Editing a nanobody against a cupin barrel protein

The starting design is a nanobody (VHH) directed at the Cupin 2 conserved barrel domain protein of Aminomonas paucivorans. Every structure and binding outcome here comes from computer prediction, with nothing measured. Residues are numbered sequentially along each chain, without an antibody numbering scheme.

Target: MEERTVRAWTRAETERREGDPHPRFPGVTLKERADGAVRVLTVRVEPDREIGTHRHEREWEIHQVLEGRGCLETEEGTFPYEPGAGTRIPPRVSHRVAAGPEGLLLLAVFAPQDASA

Starting design: QVQLVESGGGLVQPGGSLRLSCVASGFTLGDYSMNWFRQAPGKEREFVAGVNWRGGIKYYADSVKGRFTVSRDDAKNTVYLQMNSLKPEDTGVYYCKRVDAETLRSLWGQGTQVTVSS

Structure prediction before any mutation:
Amino acid sequence: MEERTVRAWTRAETERREGDPHPRFPGVTLKERADGAVRVLTVRVEPDREIGTHRHEREWEIHQVLEGRGCLETEEGTFPYEPGAGTRIPPRVSHRVAAGPEGLLLLAVFAPQDASA
Amino acid sequence: QVQLVESGGGLVQPGGSLRLSCVASGFTLGDYSMNWFRQAPGKEREFVAGVNWRGGIKYYADSVKGRFTVSRDDAKNTVYLQMNSLKPEDTGVYYCKRVDAETLRSLWGQGTQVTVSS
């Protein structure tokens, strides 16, 4: 992917209900903001829906909650999601994201685990 | 090599029909979600229709529901978009998109132009 191109998007674009359905989890919509080695998605989870338990084998995953409320569930514990909350999830750590009655809007960043220096 | 090639676009009058094809090579459709997007000049690509991996669930944007039908033929490694009752606002470049269910990485085709005009 093009690593020399600045990718930019606005608050208005972030808040649009656009993108395509998550392949596995109903009520979850994905919008790609940047592709490449480091990937950036905006993820919308509809009220009372979830991104079911899963893991990524070779990527760190970072979340920043932009709107709404819910939680991140892992074997280590449950972490509340509310605007401004953030998490960093190591590769191979199973996790689940559950939205509350107002849904969730997240920034999700995926970074490769084996980018050495 | 892995690629998607769309075809079947063209000029059609309002109320007409077109059938788009998206032929995949270098991978098997059955393991991916396959989506159609469209893009009018000066606008972002917008979701139109899609079918999840294994072909079980189909999705449609509200603007095309009841008029468009997505389908796939795994034996031909091809996804189709049947477009009926076409309107001028359906004009744009139509793209096929593959989405990996585990990594969420996507692959885009090159697009096919659809023009709905008198």

The binder sits against a target loop running from Asp20 to Arg24. Its Asn35 and Lys97 bond to the target's Asp20, while its Phe37, Phe47, Trp53, Tyr59 and Val99 rest along the loop. CDR3 also reaches the target's strands at Leu30, Arg39 and Glu59. Each round edits the working design, the best one so far.

Q: Do Y59W and L104I together weaken or strengthen predicted binding?

A: They weaken it greatly. The binder's Tyr59, in CDR2, lies against the target's Pro21, and its Leu104, in CDR3, against the target's His22, Pro23 and Leu30. With a larger ring at one site and a differently branched side chain at the other, no reliable pose emerges. Either could be responsible, and both are dropped.

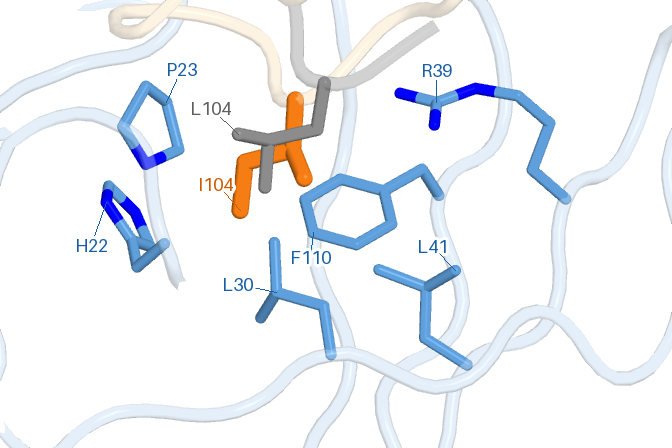
L104I beside the target's His22, Pro23 and Leu30, with the old side chain gray, the new one orange and target residues blue. In every panel, a dashed line is a polar contact in that particular model; the text counts only contacts that most of the models share.

Q: True or false: a variant with S33E and Y59L is predicted to outperform the working design.

A: False, it is predicted to do far worse. The binder's Ser33, in CDR1, touches the target's Pro23. Glutamate brings bulk and negative charge near the target's Asp20, while leucine removes the ring that met the target's Pro21. Either might explain why the complex becomes uncertain, and neither is kept.

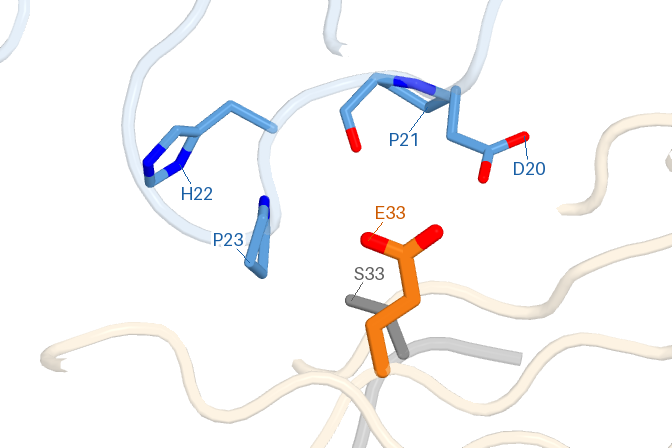
S33E with the target's Asp20, Pro21, His22 and Pro23.

Q: Rank N52S plus Y59K against the working design: which is expected to bind more strongly?

A: The working design, by a wide margin. In CDR2, Asn52 only grazes the target's Pro23, whereas Tyr59 rests on the target's Pro21. The variant has no dependable pose and is discarded. Aromatic rings sit well against proline, so a flexible, charged lysine may be a poor substitute, though it is not tested alone.

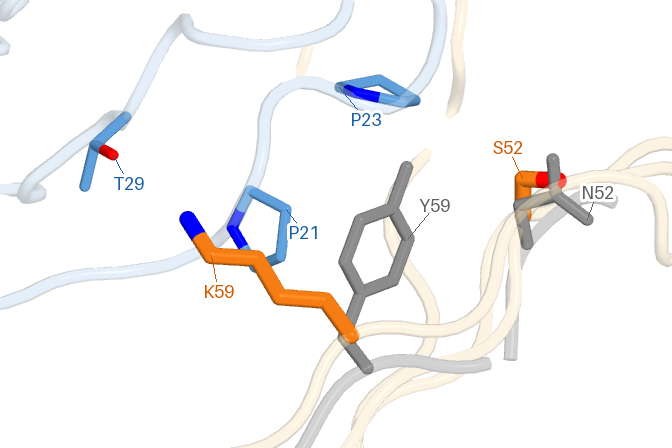
Y59K and N52S near the target's Pro21, Pro23 and Thr29.

Q: Does W53P weaken or strengthen modelled binding?

A: It weakens it. Trp53, in CDR2, lies against the target's Arg24, and proline makes no lasting contact there. A broad aromatic face suits arginine's flat, charged tip, so losing it probably costs binding, and proline may also bend the loop. Trp53 stays.

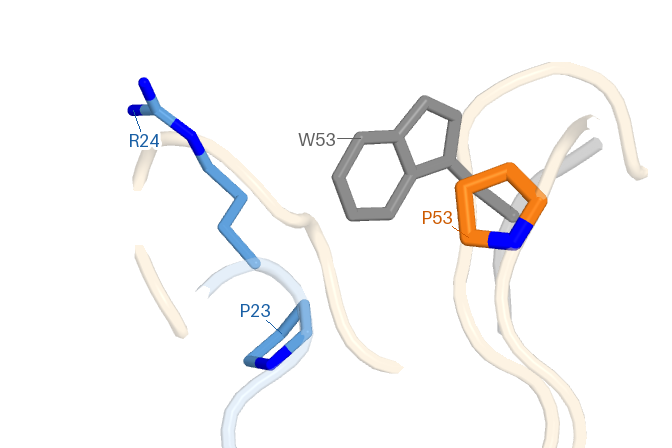
W53P next to the target's Pro23 and Arg24.

Q: True or false: the L29V variant would beat the working design in predicted binding.

A: False, the two roughly tie. Neither leucine nor valine at this CDR1 position stays in touch with the target, so a modest nonpolar swap appears to matter little. The working design keeps Leu29.

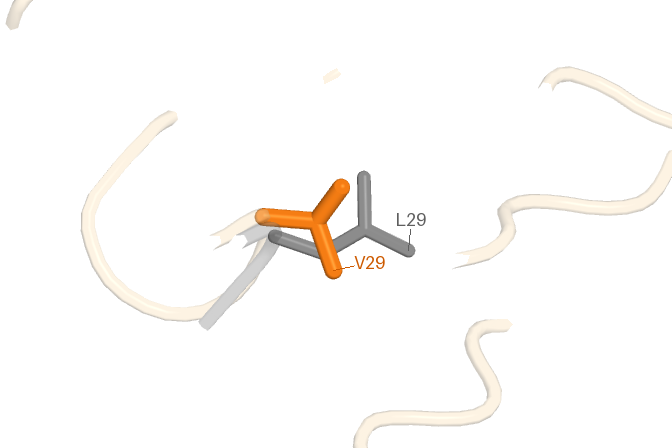
L29V, with no target residue near enough to be drawn.

Q: Which is predicted to bind more strongly, the variant with T103D and S106R or the working design?

A: The working design, by far. In CDR3, Thr103 forms a backbone hydrogen bond with the target's Arg39, and Ser106 brushes the target's Glu32. The new charges look complementary to those neighbors, yet the variant cannot be placed with confidence. The contacts do not explain why, and both edits are dropped.

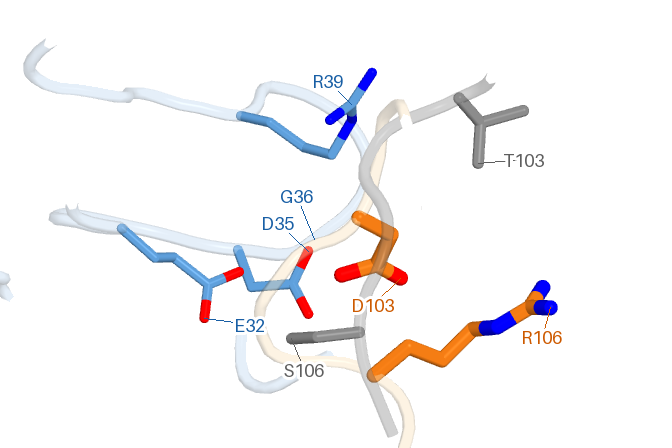
T103D and S106R, laid onto the earlier pose, near the target's Glu32, Asp35, Gly36 and Arg39.

Q: Do G30I and E102D weaken or strengthen computed binding?

A: They strengthen it. The binder's position 30, in CDR1, has no steady contact before or after. In CDR3, Glu102 hardly reaches the target's His56, whereas the shorter Asp102 forms a salt bridge with the target's Arg24. That charge pair is a plausible source of the gain, although an indirect effect of Ile30 cannot be excluded. Both edits join the working design.

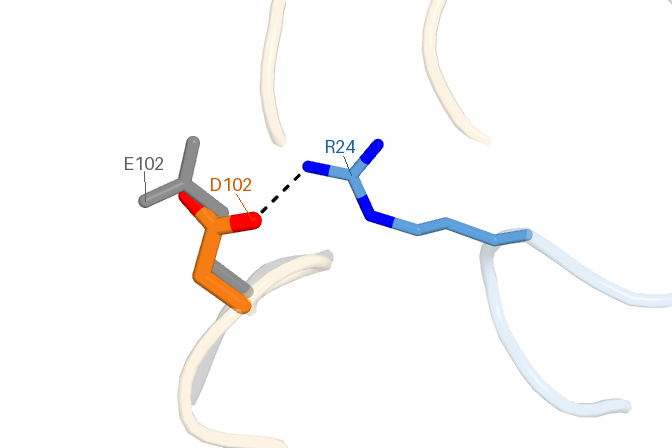
E102D beside the target's Arg24.

Q: True or false: D100G is expected to outperform the updated working design.

A: False, it is expected to fall far short. Asp100, in CDR3, only skims the target's Pro23, yet glycine leaves the binder without a trustworthy pose. So small a contact hardly accounts for this. Perhaps aspartate holds CDR3 in shape and glycine loosens it. Asp100 is retained.

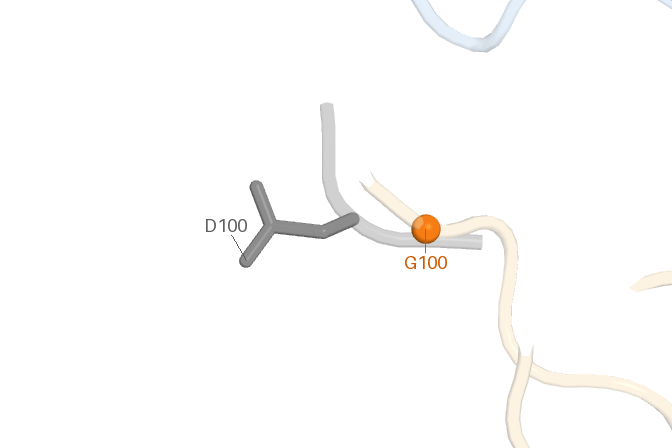
D100G, laid onto the earlier pose, with no target residue close enough to show.

Q: Rank S33L with A101W against the working design: which has the stronger predicted binding?

A: The working design, and the gap is large. The binder's Ser33 meets the target's Pro23, while Ala101, in CDR3, touches the target's Arg24 and hydrogen bonds to it through the backbone. Both replacements are much bulkier, and no convincing complex results. Crowding at either site is a reasonable guess. Neither is kept.

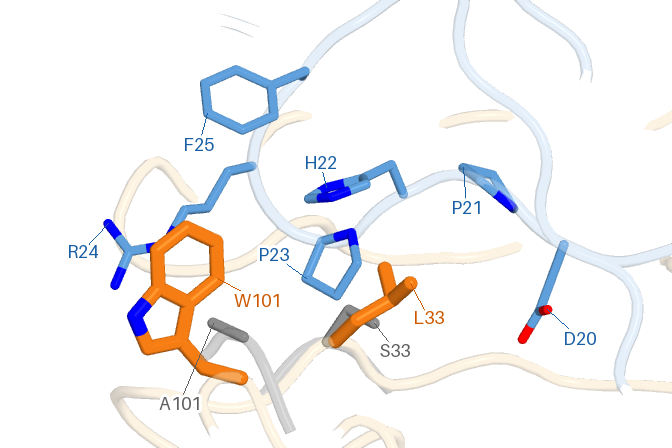
A101W and S33L, laid onto the earlier pose, along the target's loop from Asp20 to Phe25.

Q: Do N35Y and W53M weaken or strengthen predicted binding?

A: They weaken it sharply. Asn35, in CDR1, hydrogen bonds to the target's Asp20, but tyrosine instead touches the target's Pro21 and bonds to its backbone. Trp53 by now lies against the target's Pro23 and Arg24 and bonds to the Pro23 backbone, and methionine keeps none of this.

Elsewhere, the binder's Ala101 picks up contact with the target's Pro23 but loses its bond to Arg24, and the binder's Lys97 stops packing against the target's Asp20. The hold on both ends of the loop seems to suffer, and the pair is dropped.

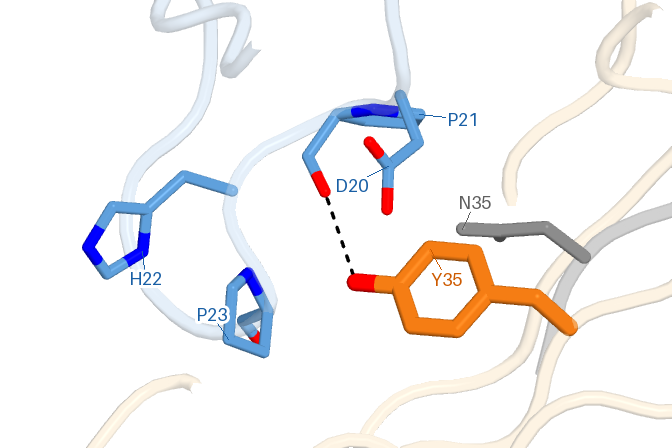
N35Y with the target's Asp20, Pro21, His22 and Pro23.

Q: True or false: the R105G variant would bind better than the working design in the model.

A: False, it comes out far worse. Arg105, in CDR3, forms a salt bridge with the target's Glu59, hydrogen bonds to the backbone of the target's Gly36 and lies against the target's Arg39 despite their shared charge. Glycine has no side chain to do any of this, which probably explains why no firm pose is found. Arg105 stays.

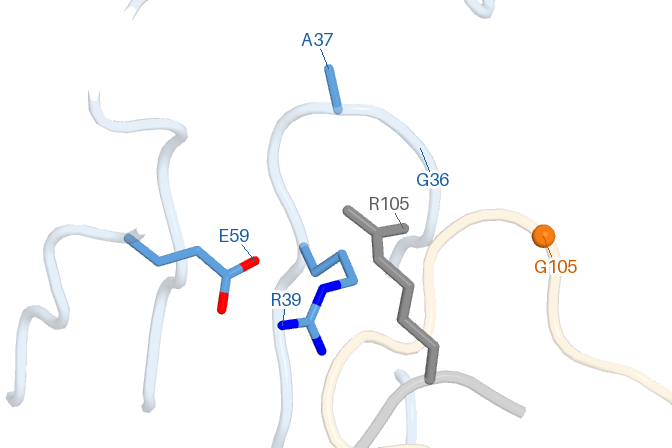
R105G, laid onto the earlier pose, near the target's Gly36, Ala37, Arg39 and Glu59.

Q: Between the working design and a variant with N35R and V99W, which is expected to bind more strongly?

A: The working design, by a long way. The binder's Asn35 bonds to the target's Asp20, and Val99, in CDR3, rests on the target's Pro23. Arginine could in principle pair with aspartate, but both new side chains are large and may not fit against the loop. The pose becomes unreliable, and both are discarded.

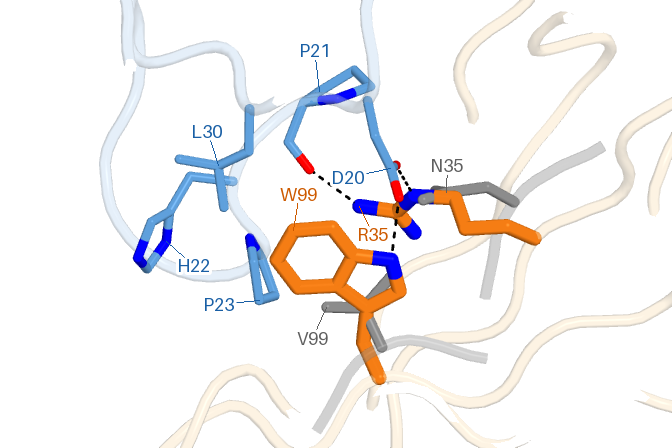
N35R and V99W beside the target's Asp20, Pro21, His22, Pro23 and Leu30.

Q: Does L104V weaken or strengthen modelled binding?

A: It strengthens it. Like leucine, valine at this CDR3 position touches the target's His22 and Leu30, but it trades contact with the Pro23 loop residue for Phe110 on a strand. Reaching that nonpolar ring may help, though contacts alone do not show why the trade pays. Val104 enters the working design.

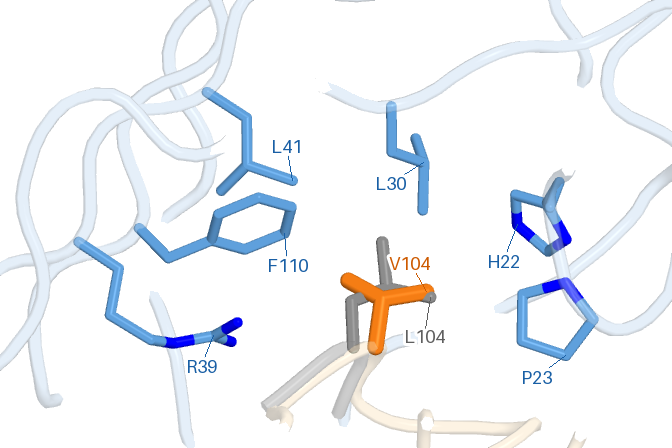
L104V among the target's His22, Pro23, Leu30 and Phe110.

Q: True or false: S33A with V104Y is predicted to outperform the working design.

A: True, it is predicted to bind better. Ala33 touches the target's Pro23 as serine did. Tyr104 keeps valine's contacts, adds the target's Pro23, Leu41 and His56, and hydrogen bonds to the target's His22. Meanwhile the binder's Val99 gains contact with the target's Asp20 as the binder's Phe47 loses it.

A ring with a polar tip seems well suited to this pocket of nonpolar residues and histidines, though the round cannot divide the credit between the edits. Both are carried forward.

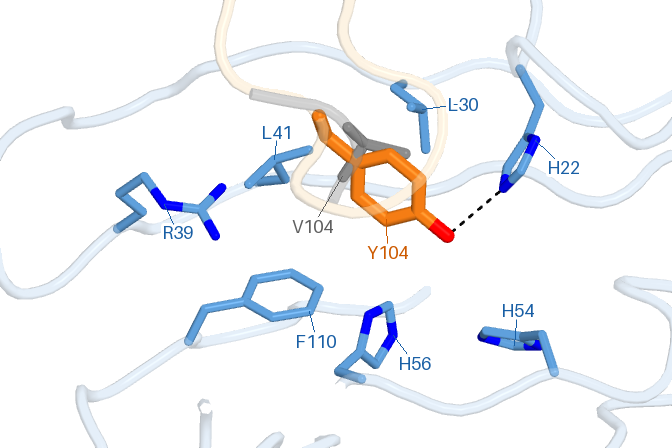
V104Y surrounded by the target's His22, Leu30, Leu41, His56 and Phe110.

Q: Rank N35D against the working design: which binds more strongly in the prediction?

A: The working design, by a large margin. The binder's Asn35 hydrogen bonds to the target's Asp20. Aspartate is nearly the same size but replaces that hydrogen bond donor with a negative charge. Repulsion is the likely reason no credible pose remains. Asn35 is kept.

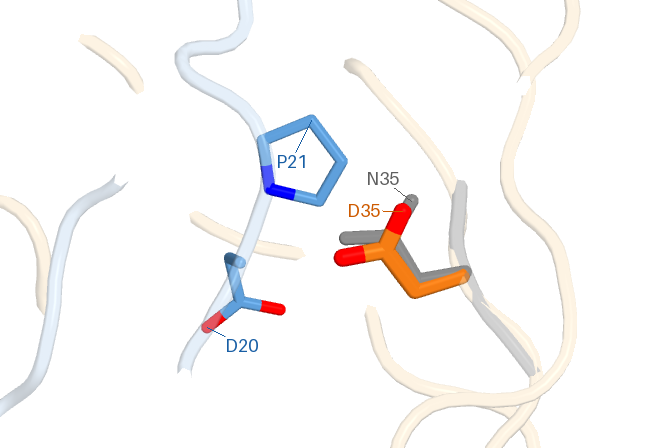
N35D, laid onto the earlier pose, next to the target's Asp20 and Pro21.

Q: Does Y104I weaken or strengthen computed binding?

A: It weakens it. Isoleucine still touches the target's Pro23, Leu30 and Phe110, but loses Leu41, His56 and His22, including the hydrogen bond. Contact with the target's Asp20 shifts back from the binder's Val99 to its Phe47. This single edit suggests that tyrosine's reach and hydroxyl contribute, so Tyr104 stays.

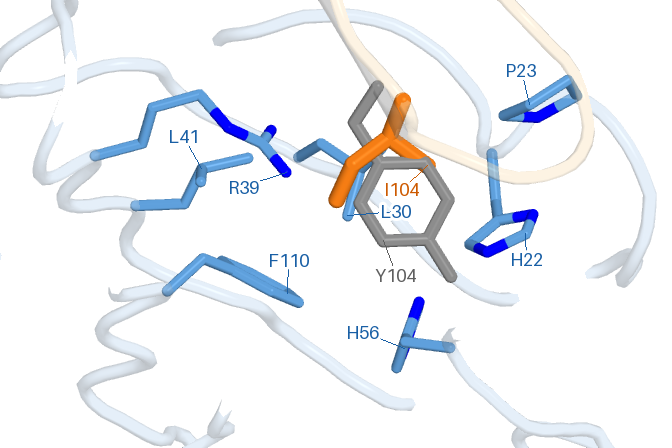
Y104I with the target's His22, Pro23, Leu30, Leu41, His56 and Phe110.

Q: True or false: a variant with N35K and Y104Q is expected to outperform the working design.

A: False, it is expected to do much worse, and its placement is uncertain. Lysine may be too long to take over Asn35's bond to the target's Asp20, and glutamine lacks the ring with which Tyr104 fills the pocket. Either could be the cause, and neither is kept.

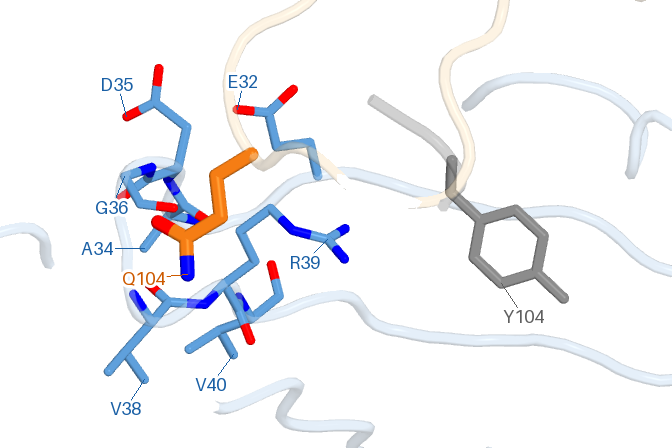
Y104Q, laid onto the earlier pose, near the target's Glu32, Asp35, Gly36 and Arg39.

The best design overall carries G30I, S33A, E102D and L104Y. It is predicted to bind far better than the start, with a confidently modelled interface.

Final design: QVQLVESGGGLVQPGGSLRLSCVASGFTLIDYAMNWFRQAPGKEREFVAGVNWRGGIKYYADSVKGRFTVSRDDAKNTVYLQMNSLKPEDTGVYYCKRVDADTYRSLWGQGTQVTVSS

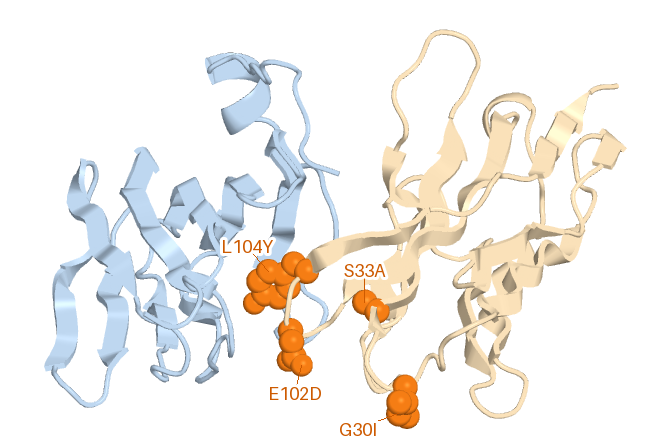
The whole final complex, with the target pale blue, the binder pale orange and side chains that differ from the start as orange spheres.

For this target, the predictions favor a close hold on its loop from Asp20 to Arg24. At the target's Asp20, they favor a compact, neutral hydrogen bond donor, Asn35, alongside the positive Lys97. The target's prolines are met by the binder's aromatic Phe47 and Tyr59 and its compact Ala33 and Val99. The target's Arg24 appears to suit the ring of Trp53 and the short acid Asp102. In CDR3, the predictions favor tyrosine at 104 for the pocket around the target's His22, Leu30 and Phe110, and arginine at 105 beside the target's Gly36 and Arg39.

They argue against an acid at binder position 35, proline at 53 and glycine at 100 or 105. Added bulk at 33, 35, 99 or 101, replacing Tyr59, and new charges at 103 and 106 also look risky, though those edits are only tested in pairs.